User: What surface does this nanobody cover on its target, a bacterial protein with a type IV Mrr restriction endonuclease domain?

Target: MGKGLEFQINQHNKRIRKELHKRLHAMDATEFEQFVGHRLLADLGFEDIEVTKRCKDGGIDVRGTLVVEEVIRIRMAVQVKKWKNNVGTETVQQVRGSLGTHEQGLIITTGDFSPRARAEAARPNAVPVALMNGEQLVAILADKQIGITRNSHDIFELVDADELADSSA

Starting nanobody: QVQLQESGGGLVQPGGSLRLSCIASGRTFSIILMGWFRQVPGKERTFVSGIHWSRGSTYYVNSVKGRFTISRDRAKNTVYLQMNSLKPEDTAVYYCAALGFPELELYWGQGTQVTVSS

The predicted pose of the binder on its target:
Amino acid sequence: MGKGLEFQINQHNKRIRKELHKRLHAMDATEFEQFVGHRLLADLGFEDIEVTKRCKDGGIDVRGTLVVEEVIRIRMAVQVKKWKNNVGTETVQQVRGSLGTHEQGLIITTGDFSPRARAEAARPNAVPVALMNGEQLVAILADKQIGITRNSHDIFELVDADELADSSA
Amino acid sequence: QVQLQESGGGLVQPGGSLRLSCIASGRTFSIILMGWFRQVPGKERTFVSGIHWSRGSTYYVNSVKGRFTISRDRAKNTVYLQMNSLKPEDTAVYYCAALGFPELELYWGQGTQVTVSS
Repeated sequence: MGKGLEFQINQHNKRIRKELHKRLHAMDATEFEQFVGHRLLADLGFEDIEVTKRCKDGGIDVRGTLVVEEVIRIRMAVQVKKWKNNVGTETVQQVRGSLGTHEQGLIITTGDFSPRARAEAARPNAVPVALMNGEQLVAILADKQIGITRNSHDIFELVDADELADSSA
Repeated sequence: QVQLQESGGGLVQPGGSLRLSCIASGRTFSIILMGWFRQVPGKERTFVSGIHWSRGSTYYVNSVKGRFTISRDRAKNTVYLQMNSLKPEDTAVYYCAALGFPELELYWGQGTQVTVSS
């Protein structure tokens, strides 16, 4: 019964996450690429971010360097899809073929990936390609408070009447 | 949730060797990097060695170069640290670490004690 408030909060937060997802889908494709590069990746600690001019060749939209513990530097090559439908195997293959010798591939989509695309990305005899779907993207944005603000409020609850009336020995 | 389980720590004499292992398991986890950090009581955890998961590129702090070798077995989701020519200053709790998608945050193991007797 005290769960009525918690349920309402959870439902509200789900609605806000869905609204953020809709806004991502509605962004202009070029604007979305700039957002991924200069808001998302920057807030995740990437350095030397390059958002590539719109070009169909190569398929890579954003490059950046992931820096871990100020020591490890991993060059990331990111394809960004503002896409309602599932990303297929062809996209995974295209990204893999565009990677430099020291690059880690990543596909970010506002939609999802087909089962075949997921299998292709993890294919044992090929360089792995990391995948991030729209639900995962929204979760990260919410956690980093990008497009969402977090508010906290105290919730007061009474102890059981027995605890108030209980005389300590 | 990603879980990391270390093994192989122990007590060894100066000049001796140990091999640490770390197995990654759990939910969907796209590993980019695995590695080792170490911590002496009262000090911050510091980087020791790392390996790029898909390409195998290795990284070492200067104080362990030539003595420590990191490797991985992708089929077993396992990273290894071969520690040779151990010195008393290598005494620490060694933590396995992994970085992956979607969170791009380091996940940590529970730590394994390495003691080089003096």

Expert: It covers a largely hydrophobic face built around the target's strand residues L66, V68, I72, I74, M76, L106 and A130, bordered by loops and by helix residues such as Q136. Numbering runs sequentially along each chain, with no antibody scheme. All structures and binding effects here are computed, and only experiments could confirm them.

User: With the starting design as the reference, what does L33S+G50S do?

Expert: Computed binding goes down sharply. The binder's L33, in CDR1, rests against the target's V68, I72 and I74, while G50 in CDR2 grazes I72. The variant has no reliable pose. Hydroxyls probably suit this greasy patch poorly, though either substitution could be responsible.

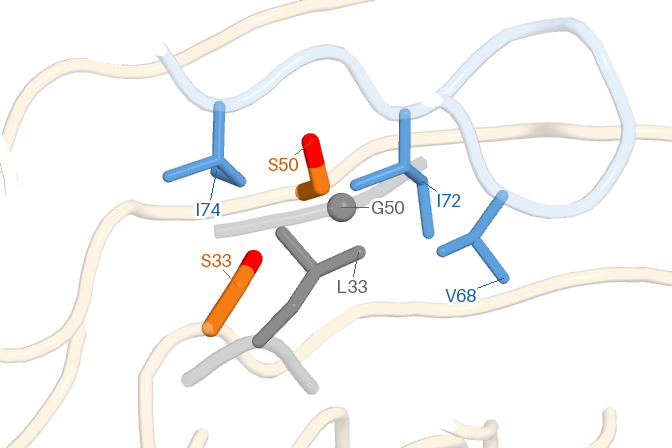
L33S+G50S near the target's V68, I72 and I74, with old side chains gray, new ones orange and target residues blue. Throughout, dashed lines are the polar contacts of just the one model drawn; only those that persist from model to model count as bonds in the text.

User: How about P102F+L104V in CDR3?

Expert: That is a large predicted loss. In the reference, the binder's P102 meets the target's Q136, and its L104 meets L44 and F46. No dependable pose emerges. Phenylalanine may crowd its site, or the shorter valine may fall short of its partners.

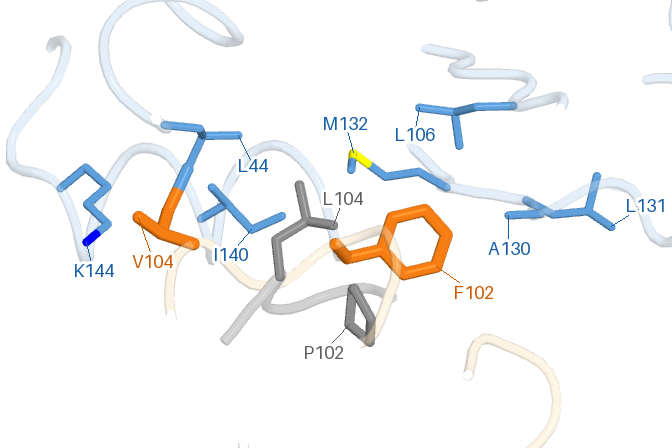
P102F+L104V with the target's L44, L131, M132 and I140.

User: And P102I alone?

Expert: It is a poorer predicted binder, with an uncertain placement. Isoleucine could offer the target's Q136 a similar nonpolar surface, so the cost may come from losing proline's ring, which restrains the loop's backbone.

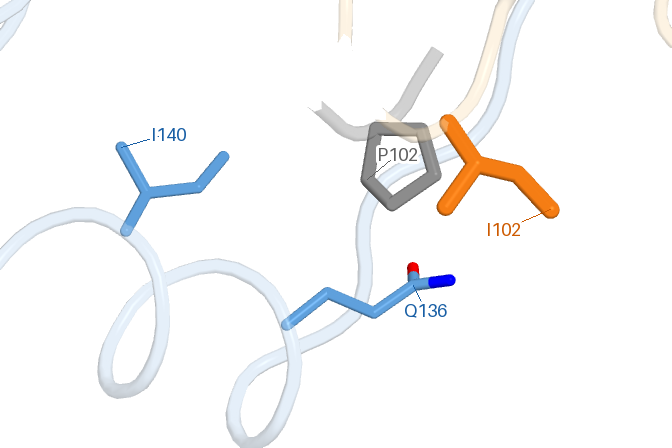
P102I beside the target's Q136 and I140.

User: What happens with G50D?

Expert: It is predicted to bind much worse. The binder's G50 lies just within reach of the target's I72, and the aspartate variant finds no convincing pose. A carboxylate there would plausibly be cramped and cut off from water.

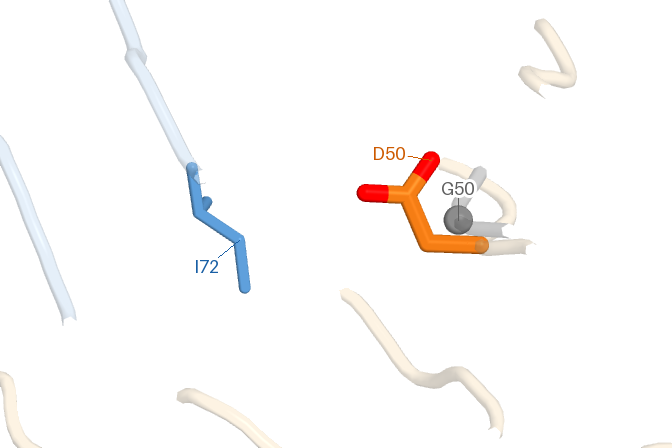
G50D next to the target's I72.

User: What about L33F+L99I+F101D?

Expert: Together they are expected to hurt badly. Besides L33's hydrophobic contacts, they put at risk the binder's L99 against the target's L66, and its F101 against M76, L106, A130 and M132. Burying aspartate there is a likely problem, but the pose is unreliable and no substitution is isolated.

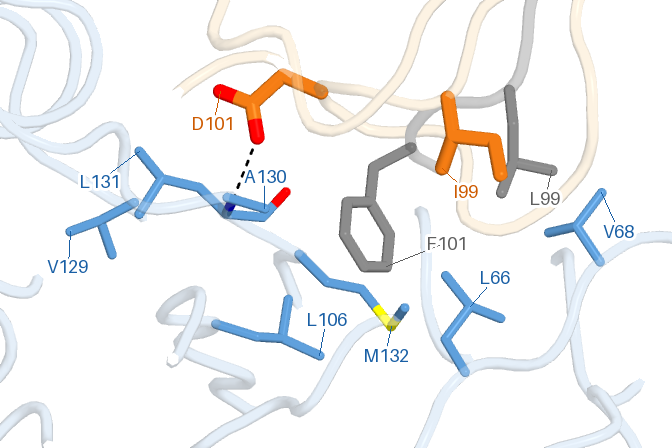
F101D and L99I among the target's L66, V68, L106, A130 and M132.

User: How does P102V+E105G fare?

Expert: Computed binding goes down, and the pose is in doubt. The binder's E105 sits near the target's D143, so glycine removes a possible repulsion. However, it also adds flexibility just as the proline beside the target's Q136 disappears, which may leave CDR3 too loose.

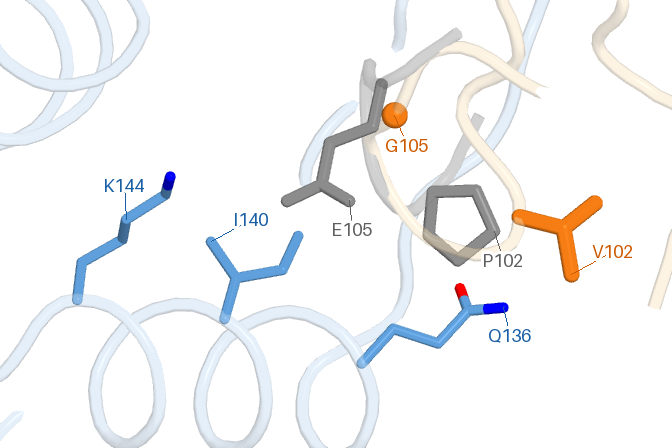
P102V+E105G laid onto the reference pose, near the target's Q136, I140 and K144.

User: What does L33V do?

Expert: Predicted binding is essentially unchanged. Valine keeps the target's I72 and I74 but no longer reaches V68, suggesting that a smaller hydrophobic side chain is enough here. The reference keeps leucine.

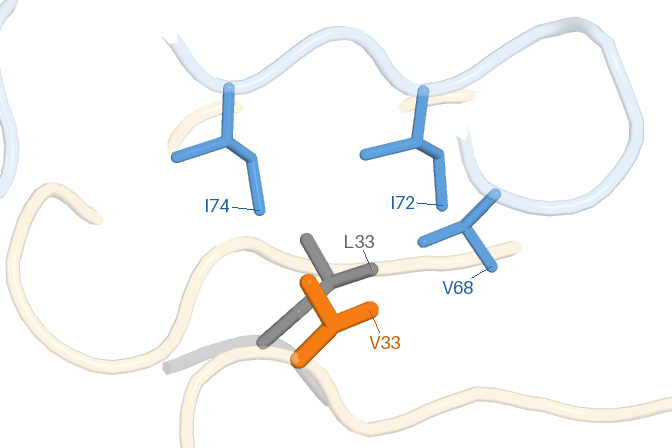
L33V facing the target's V68, I72 and I74.

User: And R55K+F101S?

Expert: Computed binding stays about level, so neither is kept. In CDR2, lysine still touches the target's H102 but loses arginine's hydrogen bond to the E103 backbone. Serine gives up the target's M76, L106 and M132, retains A130 and hydrogen-bonds to the L131 backbone. The binder's S54 also bonds to the target's Q104, and its P102 reaches M132. These additions may offset the lost aromatic packing.

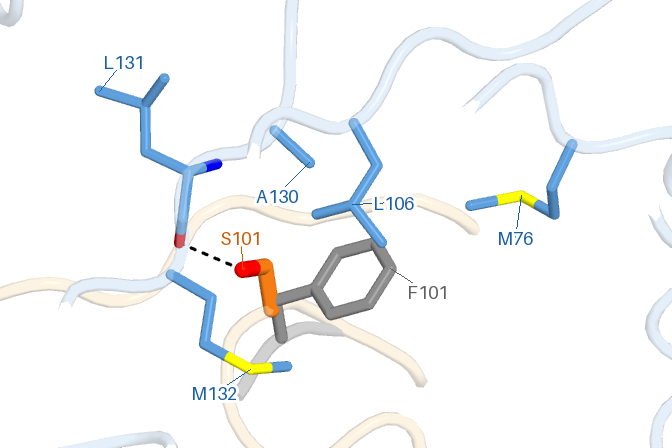
F101S with the target's M76, L106, A130, L131 and M132.

User: What about S54F in CDR2?

Expert: It is a predicted gain and becomes the reference. Serine touches the target's P128, whereas phenylalanine spreads across A126, V127 and P128, probably shielding more of this nonpolar loop from water. Elsewhere, the target's M132 passes from the binder's F101 to its P102, and the binder's E105 is no longer close to D143.

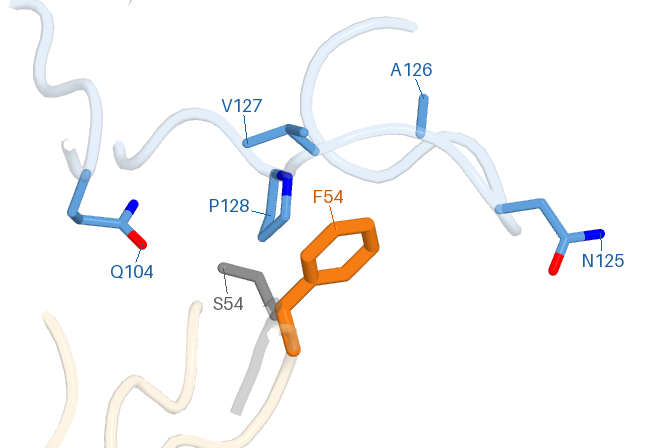
S54F beside the target's N125, A126, V127 and P128.

User: From there, how does I32R+Y59M do?

Expert: It is a far poorer predicted binder, lacking any trustworthy pose. The binder's I32 skims the target's L66 and I74, and its Y59 lies against I72. Arginine may bring charge too near those hydrophobic residues, while methionine sacrifices a broad aromatic face.

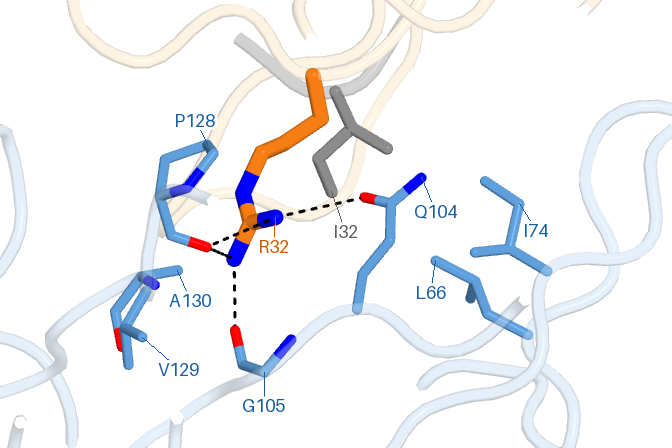
I32R near the target's L66, I74 and Q104.

User: And F101R+L104V?

Expert: Computed binding falls steeply, and the placement is unresolved. Arginine would put a charge where the binder's F101 meets the target's M76, L106 and A130. Valine shortens the side chain serving L44 and F46. Both variants containing L104V fare badly in prediction, but each carries another suspect.

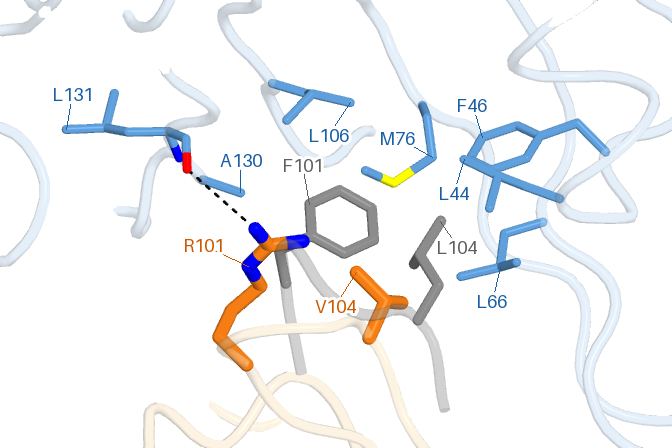
F101R+L104V with the target's L44, F46, M76, L106 and A130.

User: What comes of Y59S+P102R?

Expert: A heavy predicted loss, without a settled pose. Serine removes the ring that covers the target's I72, and arginine replaces a compact proline against M132 and Q136 with a long, charged chain. Either could unseat the binder.

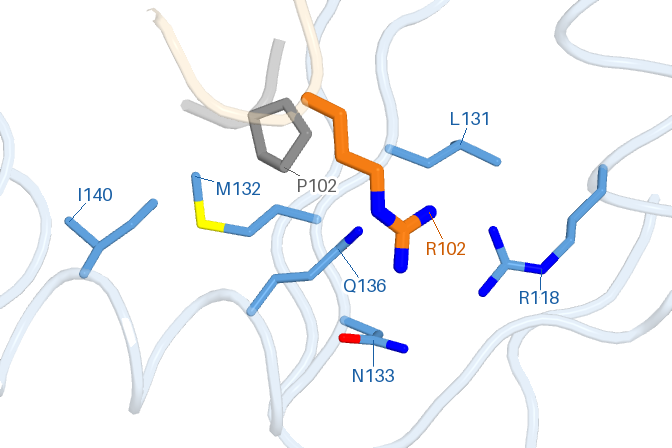
P102R laid onto the reference pose, near the target's R118, M132 and Q136.

User: How about F101M+L106F, both in CDR3?

Expert: The pair is predicted to bind better and joins S54F in the reference. Methionine preserves the contacts with the target's M76, L106 and A130. At binder position 106, leucine only brushes the target's E69, while phenylalanine settles against V68. The binder's L104 gains L66, and its P102 trades Q136 for L131. The loop seems to fit the hydrophobic face more fully, though the credit cannot be divided.

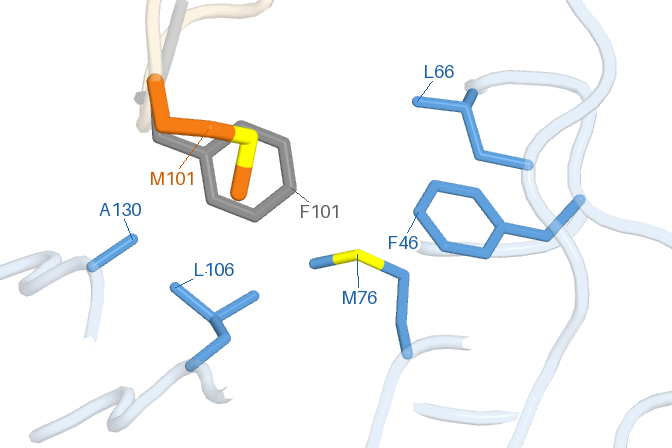
F101M among the target's F46, L66, M76, L106 and A130.

User: What does I32L+S57D+G100M do?

Expert: Computed binding goes up substantially, and all three are carried forward. Leucine turns light touches on the target's I74 and Q104 into firmer packing, though the slight L66 contact goes. The binder's D57 newly grazes the target's H102, and position 100 has no lasting contact before or after. The binder's R55 switches its hydrogen bond from the E103 backbone to H102, its L99 gains V68, and its E105 is again near D143. These modest shifts do not fully explain the gain; replacing glycine might also steady CDR3.

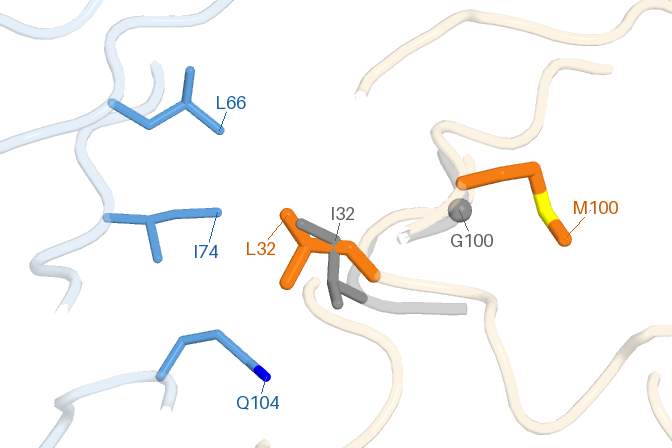
I32L and G100M with the target's L66, I74 and Q104.

User: And F29V+L99G+L104I?

Expert: This variant is predicted to bind worse. Valine loses the binder's faint CDR1 contact with the target's A122, and glycine loses V68, while isoleucine retains L44, F46 and L66. The binder's L33 also slips off V68 and I74, and its R55 stops bonding to H102. A new hydrogen bond from its Y59 to the target's R73 backbone apparently cannot make up for the thinner packing.

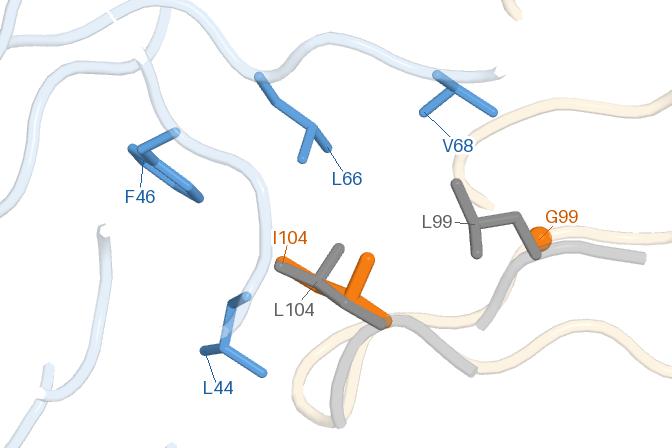
L104I and L99G near the target's L44, F46, L66 and V68.

User: What about F29V+L99S+F106L?

Expert: The combination is expected to hurt. Valine still skims the target's A122, but neither S99 nor L106 on the binder holds V68 as its predecessor does. The binder's R55 shifts its bond from H102 back to the E103 backbone. Uncovering V68 is a plausible cause, although F29V is never tested alone.

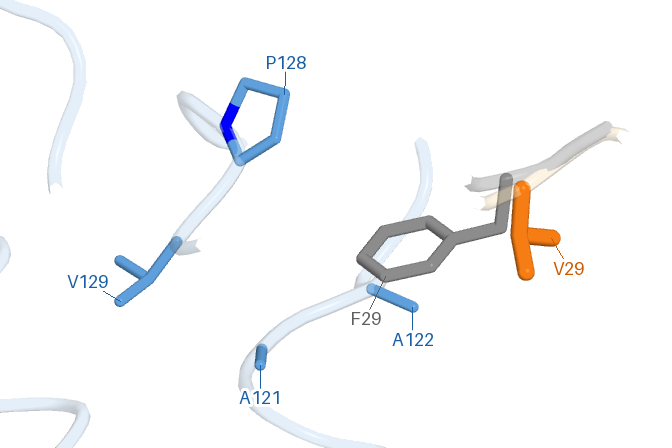
F29V beside the target's A121, A122, P128 and V129.

User: How does P102W+F106R fare?

Expert: It is a much poorer predicted binder, despite new contacts. Tryptophan keeps the target's L131 and M132, adds A130 and hydrogen-bonds to the L131 backbone. Arginine trades V68 for a salt bridge with E69. Meanwhile, the binder's M101 leaves the target's M76 and L106 for Q104, and its R55 bonds to the E103 backbone instead of H102. The bulky tryptophan may displace methionine, and the polar gains seem not to repay the lost hydrophobic contacts.

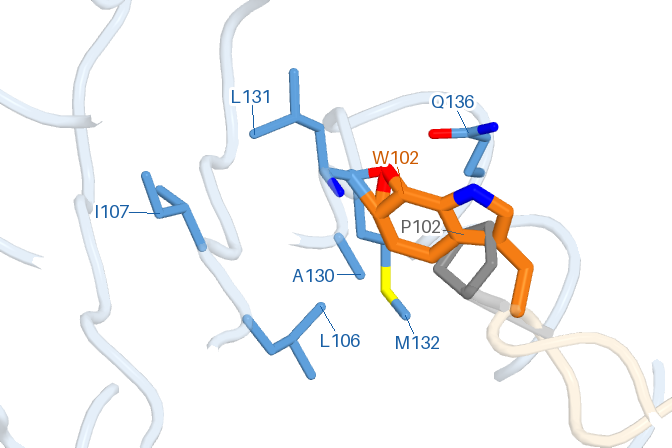
P102W with the target's L106, A130, L131, M132 and Q136.

User: And L33S+D57I+L99F?

Expert: Computed binding drops a long way. Serine merely grazes the target's I72, giving up V68 and I74. Isoleucine sits more firmly against H102, and phenylalanine keeps V68. The binder's H52 and Y59 gain hydrogen bonds to the target's R73 backbone, and its R55 again swaps H102 for the E103 backbone, while its L32 loses Q104 and its F47 loses E69. L33S is a reasonable suspect, appearing in both this loss and an earlier one, but it is never isolated.

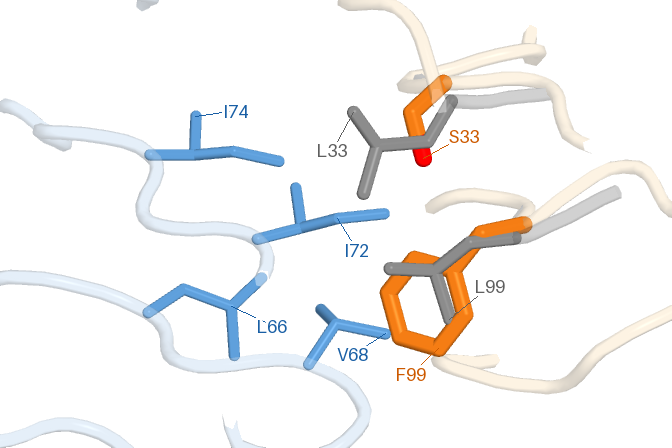
L33S and L99F facing the target's L66, V68, I72 and I74.

User: Which design comes out best overall?

Expert: The one carrying I32L+S54F+S57D+G100M+F101M+L106F. It is predicted to bind far better than the start, with a confidently modelled interface.

Its sequence is: QVQLQESGGGLVQPGGSLRLSCIASGRTFSILLMGWFRQVPGKERTFVSGIHWFRGDTYYVNSVKGRFTISRDRAKNTVYLQMNSLKPEDTAVYYCAALMMPELEFYWGQGTQVTVSS

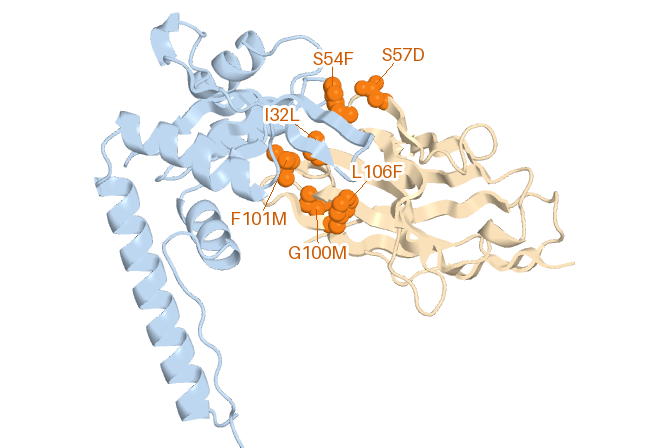
The final complex, with the target pale blue, the binder pale orange and side chains that differ from the start as orange spheres.

User: So what does this target want from a binder?

Expert: The predictions favor broad hydrophobic coverage. The binder's L32, L33, H52 and Y59 and its framework F47 cover the target's I72 and I74 between them, with valine tolerated at 33. An aromatic ring at binder position 54 suits the target's A126 to P128 loop, and is the only gain traced to a single substitution. Nearby, the binder's R55 hydrogen-bonds to the target's H102.

In CDR3, they favor sizeable nonpolar side chains at 99 and 106 for the target's V68, and leucine at 104 for L44, F46 and L66. Methionine or phenylalanine at 101 fits the target's M76, L106 and A130, though serine is tolerated alongside R55K. Proline is preferred at 102, beside L131 and M132, since every variant replacing it loses predicted binding.

The predictions argue against replacing the binder's G50 with a polar or charged residue. More tentatively, because the evidence comes from combinations, they disfavor charge at binder positions 32 and 101, serine at 33, shrinking 59 or 99, and giving up hydrophobic packing for an extra hydrogen bond or salt bridge.